Researcher: How does a helical minibinder cover exposed hydrophobic side chains while accommodating the acidic groups beside them? That is the problem at this site on the ribosomal protein bS18-alanine N-acetyltransferase from Eubacterium.

Target: MNSRKMMPQDAGALNKLCEACGLSPWSEESFLGEVDNPVAQYIVLEEAGEILGFAGIWCVVDEAQVMNIGVAPRGQGRGLGKQLMKALMAEGRSHSCVVMTLEVKAGNTRAISLYEGLGFERNGLRKDYYPDHSDGILMIKSLVEEADTHE

Starting binder: SPDLENVTLDDLEEAANKVVAKFKEFLRSGGDRAIEREVLQLQKEFMEKAEVLVERYKNSAEKRERIKEIFRLIIRYFRRL

The two are predicted to dock like this:
Amino acid sequence: MNSRKMMPQDAGALNKLCEACGLSPWSEESFLGEVDNPVAQYIVLEEAGEILGFAGIWCVVDEAQVMNIGVAPRGQGRGLGKQLMKALMAEGRSHSCVVMTLEVKAGNTRAISLYEGLGFERNGLRKDYYPDHSDGILMIKSLVEEADTHE
Amino acid sequence: SPDLENVTLDDLEEAANKVVAKFKEFLRSGGDRAIEREVLQLQKEFMEKAEVLVERYKNSAEKRERIKEIFRLIIRYFRRL
Repeated sequence: MNSRKMMPQDAGALNKLCEACGLSPWSEESFLGEVDNPVAQYIVLEEAGEILGFAGIWCVVDEAQVMNIGVAPRGQGRGLGKQLMKALMAEGRSHSCVVMTLEVKAGNTRAISLYEGLGFERNGLRKDYYPDHSDGILMIKSLVEEADTHE
Repeated sequence: SPDLENVTLDDLEEAANKVVAKFKEFLRSGGDRAIEREVLQLQKEFMEKAEVLVERYKNSAEKRERIKEIFRLIIRYFRRL
């Protein structure tokens, strides 16, 4: 499994990956737009020339805002979502981000548990946030490694 | 784009609102590619303003926080793939 930066030639494969997952109204042009986006940092996970997952952040000032994370059906159940999130944290640190943030539906307890297991904490509630009227939970994680004087 | 020297945070927020409005039009159209290209162009114009303002206000905690909040207006629509 190889982790690397997204490239323009990946747009077609990523579009197909999203279609296979039943996701995204975006086209290849949307992925190409993210390649040219100065705040965007996207990574892919590939195995034997096949993209099995991707994830992206927007590095805004000192905050890495999680955009997207997707895992192809044949890559699911292999911990690739966790691997992608860890790669995004490393990418955020390399762009001088000190915090990573995301928003998740309040009813998505599995995703919330995954993020909490990665050290994200709940940091806000946005009522009636999504088109289906569900609430959004803002979650935040420090990206700064600190000297720990206690355990 | 031609008036980036005088761009304001209000201009940035207005640009973000234009992206959001066009994205909603894109969704209502069932994914019309011409409308999608308009979304991408408006996003590019938003990013041009943001780049200038991030540099201009790099030493203002208050302005930096507002820029981050303005980005959040857009990001929730682009998170759906």

Modeller: None of these binders has been made or assayed, and all structures and binding effects are computed. The starting design lays its second and third helices across target W58, V60, V61 and M67, near the acidic D62, E63 and E103. Each variant is compared with the reference, the best design so far.

Researcher: What does M47F+V54K, on the second helix, do?

Modeller: It is predicted to improve binding and becomes the reference. F47 keeps methionine's contacts with target N37, P38 and W58, though not V39, while K54 leaves target V61 and only grazes V39. A rigid ring may suit this patch, but either replacement could be responsible.

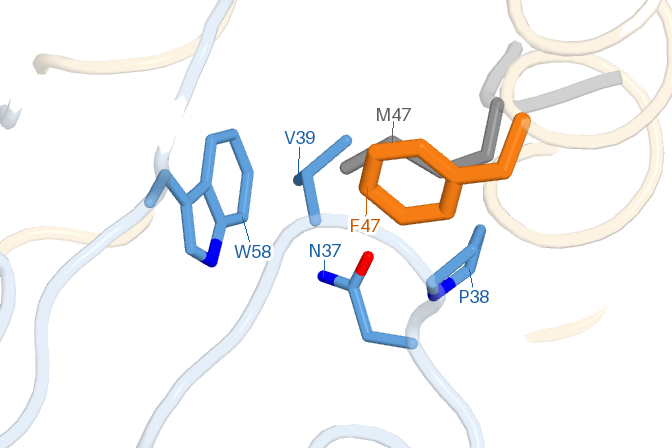
M47F beside target N37, P38, V39 and W58, with the old side chain gray, the new one orange and target residues blue. Only one of the repeated predictions is pictured each time, with dashes for its possible hydrogen bonds; only those that persist from model to model count as bonds in the text.

Researcher: And F71Y+R79Q, in the third helix and the tail after it?

Modeller: The pair is predicted to impair binding. Y71 touches target V39, W58 and V60 as phenylalanine does, but brings a hydroxyl to a nonpolar patch. Q79 keeps the hydrogen bond to the target's V66 backbone but loses arginine's salt bridge to E103. Either could cost something.

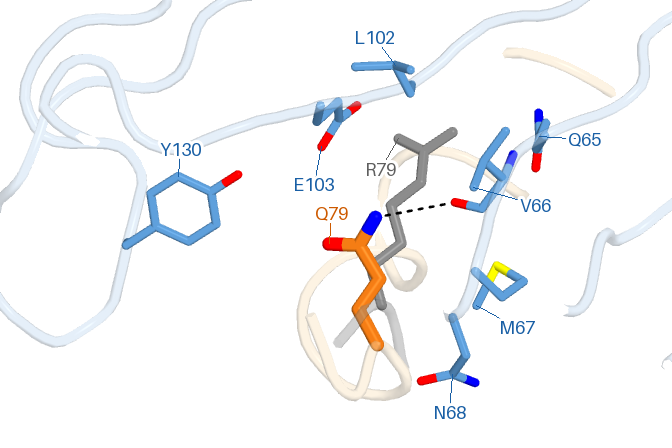
R79Q with target V66, M67 and E103.

Researcher: What about L40W+K68Q?

Modeller: Predicted binding is greatly impaired. On the second helix, L40 rests against target E29 and S30, whereas the bulkier tryptophan meets G33 instead. On the third, neutral Q68 gives up lysine's salt bridge to target D62 and its contact with V61. Both fit and charge may matter.

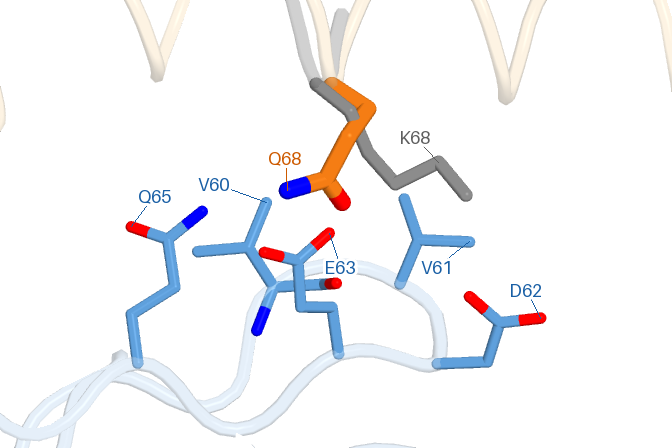
K68Q with target V60, V61, D62 and E63.

Researcher: How does E51I+R76W fare?

Modeller: It is predicted to impair binding severely. I51 still touches target P38, and W76 keeps target Y129 while adding R126. Binder F71 loses target W58, but the contacts hardly explain so large an effect.

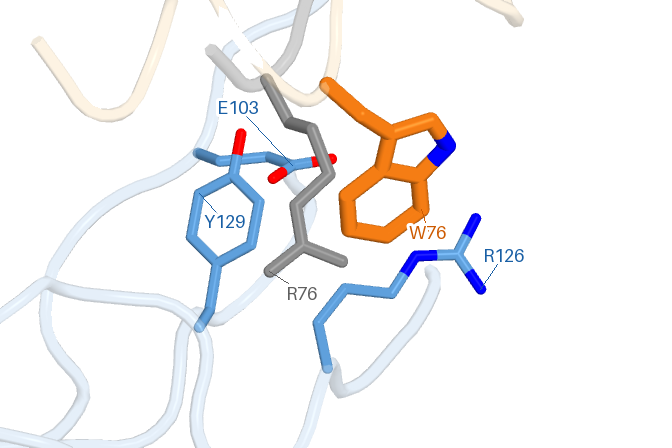
R76W with target E103, R126 and Y129.

Researcher: What happens with K68P+R80Q?

Modeller: This is expected to impair binding. Proline loses the salt bridge to target D62 and tends to distort helices. In the tail, Q80 lies against target L23 and S24 but lacks arginine's hydrogen bonds to S24 and the M67 backbone.

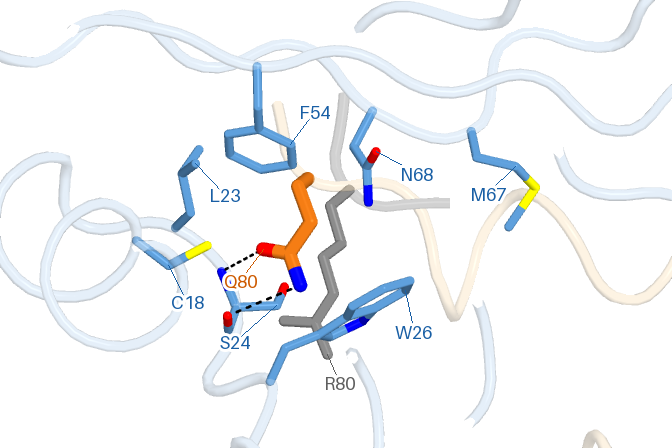
R80Q with target L23, S24, W26, M67 and N68.

Researcher: And F47T+R76F?

Modeller: Predicted binding is essentially unchanged, so the reference stays. The smaller T47 retains only target P38, while F76 adds target Y130 to Y129. A loss and a gain may cancel, or neither may matter much.

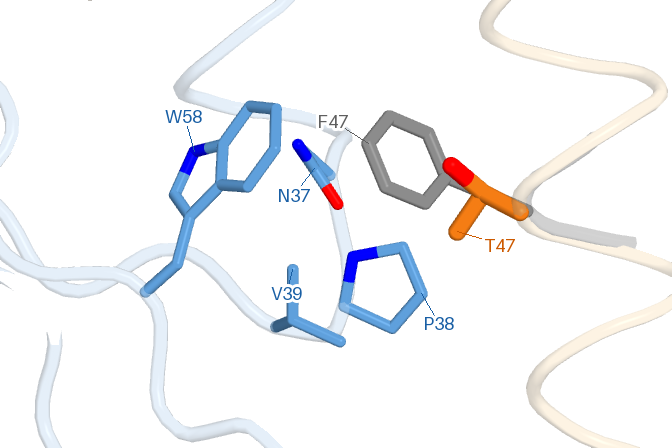
F47T with target N37, P38, V39 and W58.

Researcher: What does K68D+F71E do?

Modeller: It is predicted to impair binding drastically, and the binder cannot be placed reliably, so its contacts are unknown. Presumably aspartate is repelled by target D62, lysine's former partner, and glutamate is ill suited to the nonpolar V39, W58 and V60.

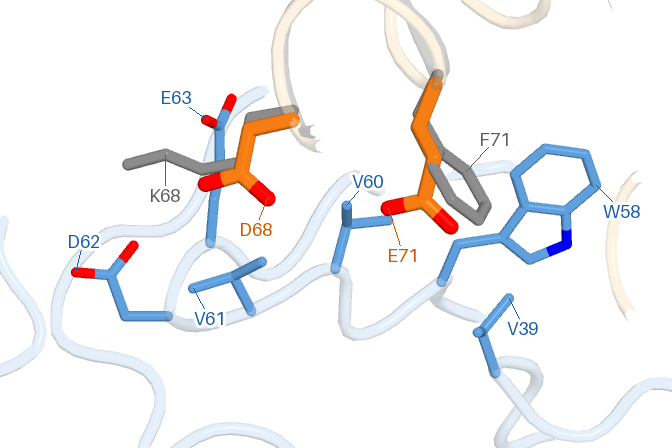
F71E and K68D, laid onto the earlier design's pose, near target W58, V60, D62 and E63.

Researcher: What about I75V+L81V?

Modeller: These shorter side chains are predicted to impair binding. V75, in the third helix, still meets target W58, Q65 and M67. The terminal V81 keeps target N68 and I69 but no longer reaches V66, L102 or E103, suggesting that valine fills the space less well.

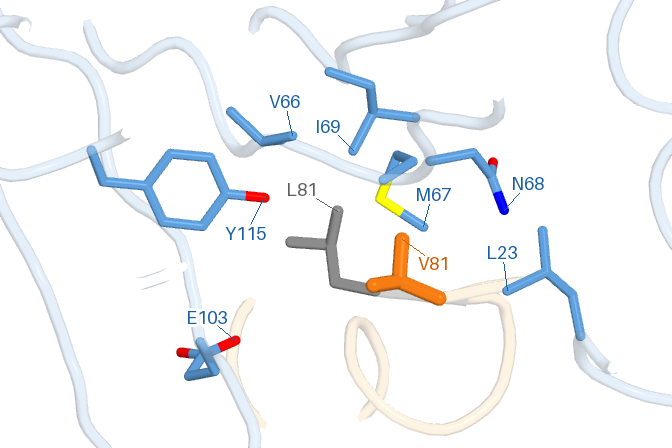
L81V with target V66, N68, I69 and E103.

Researcher: How does E36Y+R79F compare?

Modeller: A large impairment of binding is predicted. Y36, on the second helix, keeps the hydrogen bond to target S30 but loses the one to S27. F79 can make neither arginine's side-chain hydrogen bonds nor its salt bridge: it loses target V66 and E103 and merely brushes S24, M67 and N68.

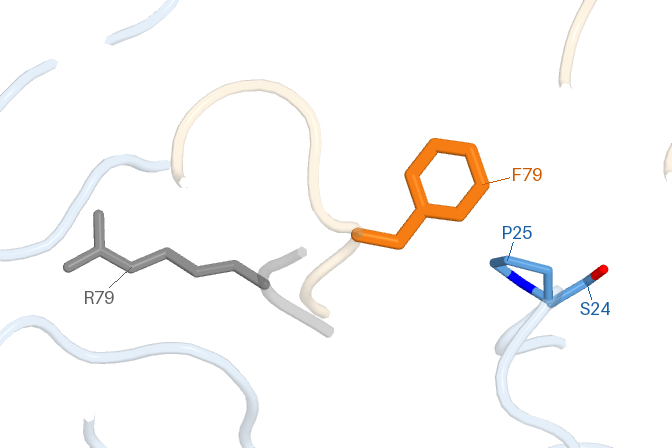
R79F near target S24 and P25, with the old binder laid onto the new pose.

Researcher: And F23Y+R37L?

Modeller: No appreciable change in binding is predicted, and neither is kept. Y23, on the first helix, loses touch with target W26, and L37 only skims the target E29 that arginine lies against. These contacts seem dispensable, though a new salt bridge from binder R33 to E29 may compensate.

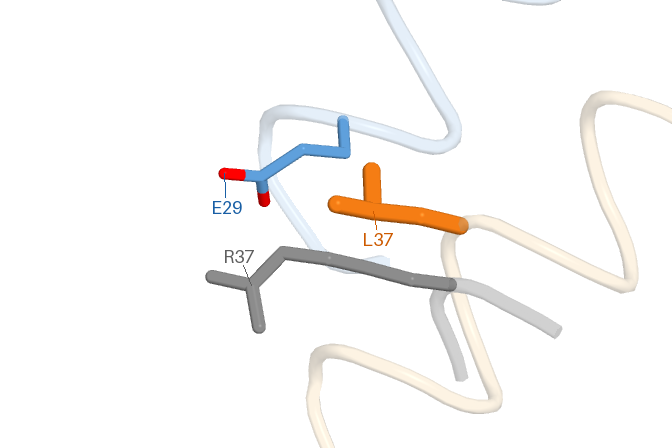
R37L beside target E29.

Researcher: What does R33M+F71I do?

Modeller: It is predicted to improve binding, and both replacements carry forward into a new reference. Position 33, on the second helix, has little target contact either way. I71 keeps only target V60, yet binder K68 gains a salt bridge to target E63, and binder K54 reaches target V61. A smaller side chain may let the helix settle closer, although M33 could also contribute.

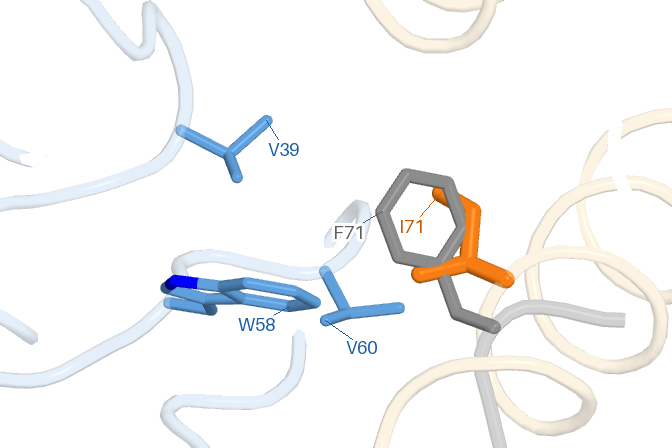
F71I with target V39, W58 and V60.

Researcher: From there, what about I71Y+R79Q?

Modeller: Binding is predicted to be strongly impaired. Y71 reaches target V39 and W58 as well as V60, but the second helix loses contacts with target E29, S30 and V39. Q79 loses the hydrogen bond to target Q65 and the salt bridge to E103. The two effects cannot be separated here.

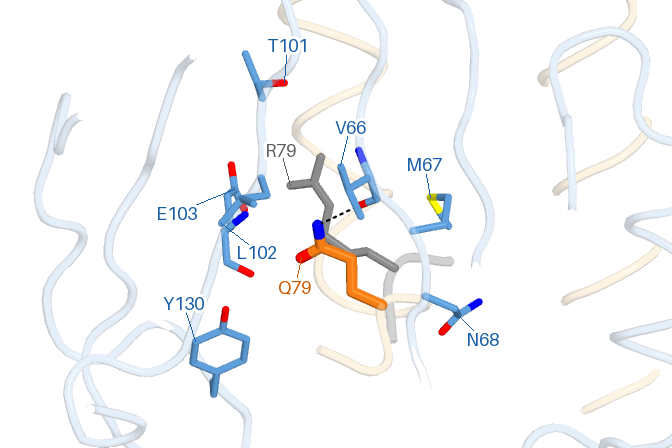
R79Q with target V66, M67 and E103.

Researcher: And E38Q+R79Q?

Modeller: Predicted binding stays about level, so the reference stands. Position 38 has no lasting target contact with either residue. Q79 again loses target E103 but holds the V66 backbone and M67, while binder R80 gains target S24 and N68. The salt bridge appears expendable here.

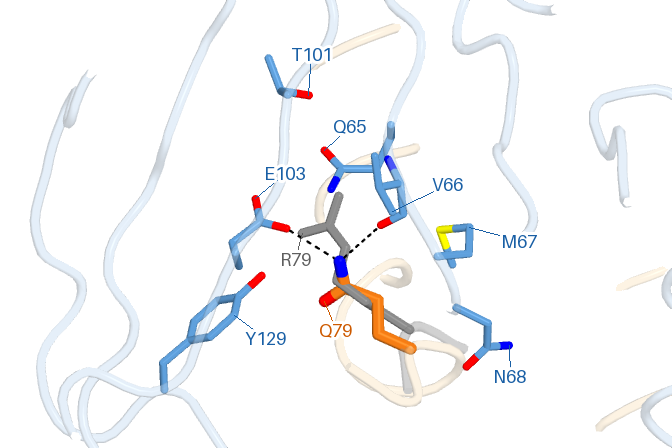
R79Q with target Q65, V66, M67 and E103.

Researcher: How does I67Y+I75M, on the third helix, fare?

Modeller: It is predicted to impair binding sharply. Y67 still touches target V61, and M75 still meets target W58, Q65 and M67, though binder K54 loses V61. Such similar contacts leave the effect largely unexplained; isoleucine's compact shape may fit better at either position.

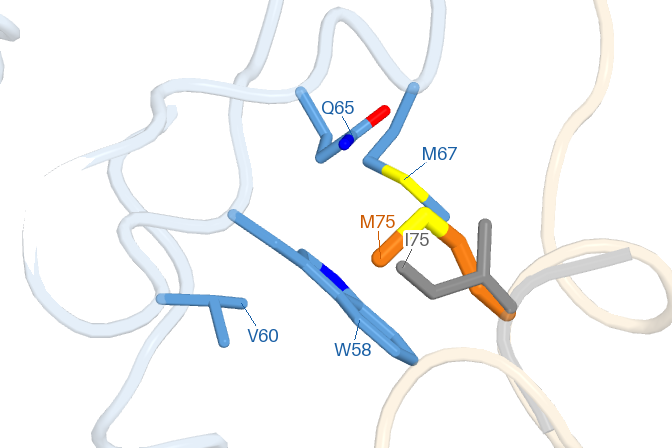
I75M with target W58, V60, Q65 and M67.

Researcher: What about F26L+I71Y?

Modeller: The prediction is impaired binding. Position 26, on the first helix, has no persistent target contact before or after. Y71 again spreads over target V39, W58 and V60, while binder K68 loses close contact with target V60 and E63. Every variant with Y71 falls behind, which implicates tyrosine, though it is never introduced alone.

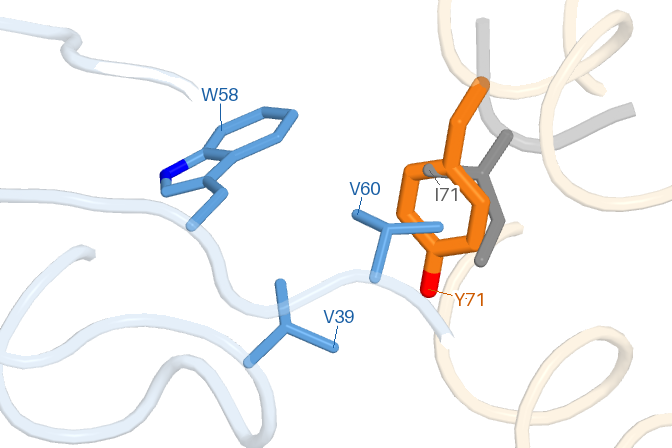
I71Y with target V39, W58 and V60.

Researcher: And K63H+R79Q?

Modeller: This is predicted to leave binding much the same, and is not carried forward. Binder position 63 makes no regular target contact either way. Q79 keeps the target's V66 backbone and M67 and trades the E103 salt bridge for a hydrogen bond, so a long neutral donor seems adequate.

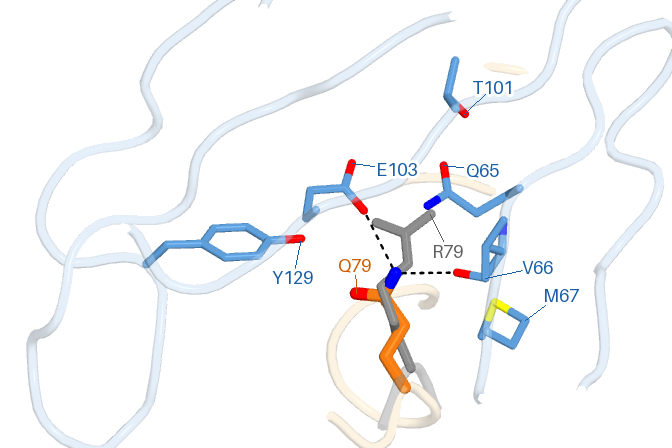
R79Q with target Q65, V66, M67 and E103.

Researcher: What happens with F47M+R79S?

Modeller: Together they are predicted to impair binding heavily. M47 keeps target V39 and W58 but loses N37 and P38. S79 still bonds to the target's V66 backbone but loses Q65, M67 and E103. Serine may be too short, though the return to methionine could share the cost.

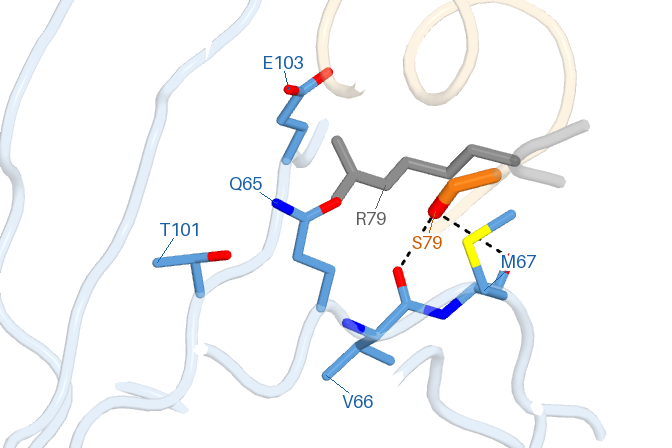
R79S with target Q65, V66, M67 and E103.

Researcher: Which design is best overall?

Modeller: The one carrying R33M+M47F+V54K+F71I. It is predicted to bind better than the starting design, with a confidently modelled interface.

Final binder: SPDLENVTLDDLEEAANKVVAKFKEFLRSGGDMAIEREVLQLQKEFFEKAEVLKERYKNSAEKRERIKEIIRLIIRYFRRL

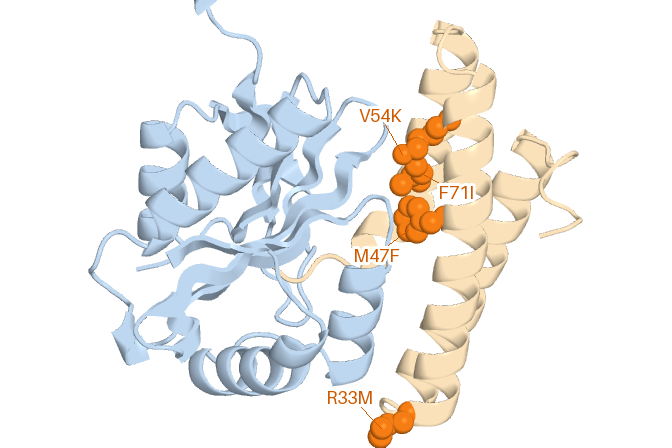
The final complex, with the target pale blue, the binder pale orange and side chains that differ from the start as orange spheres.

Researcher: So what does this target want from a binder?

Modeller: Since the replacements come in pairs, each preference is an inference. The predictions favor a snug hydrophobic face: binder I67, I71 and I75 against target V61, V60, W58 and M67, with F47 over target P38 and W58, although threonine there is tolerated alongside F76. They favor a positive residue at binder position 68, facing target D62 and E63.

In the tail, they favor a long hydrogen-bond donor at 79, arginine or glutamine, that reaches both the target's V66 backbone and M67, followed by R80 and a full-length leucine at 81. On the second helix, they favor keeping E36 and L40 beside target S30.

They disfavor tyrosine or glutamate at 71, loss of the positive charge at 68, phenylalanine or serine at 79, valine or methionine at 75, and tryptophan at 40 or 76. Touching more of the target does not by itself improve predicted binding.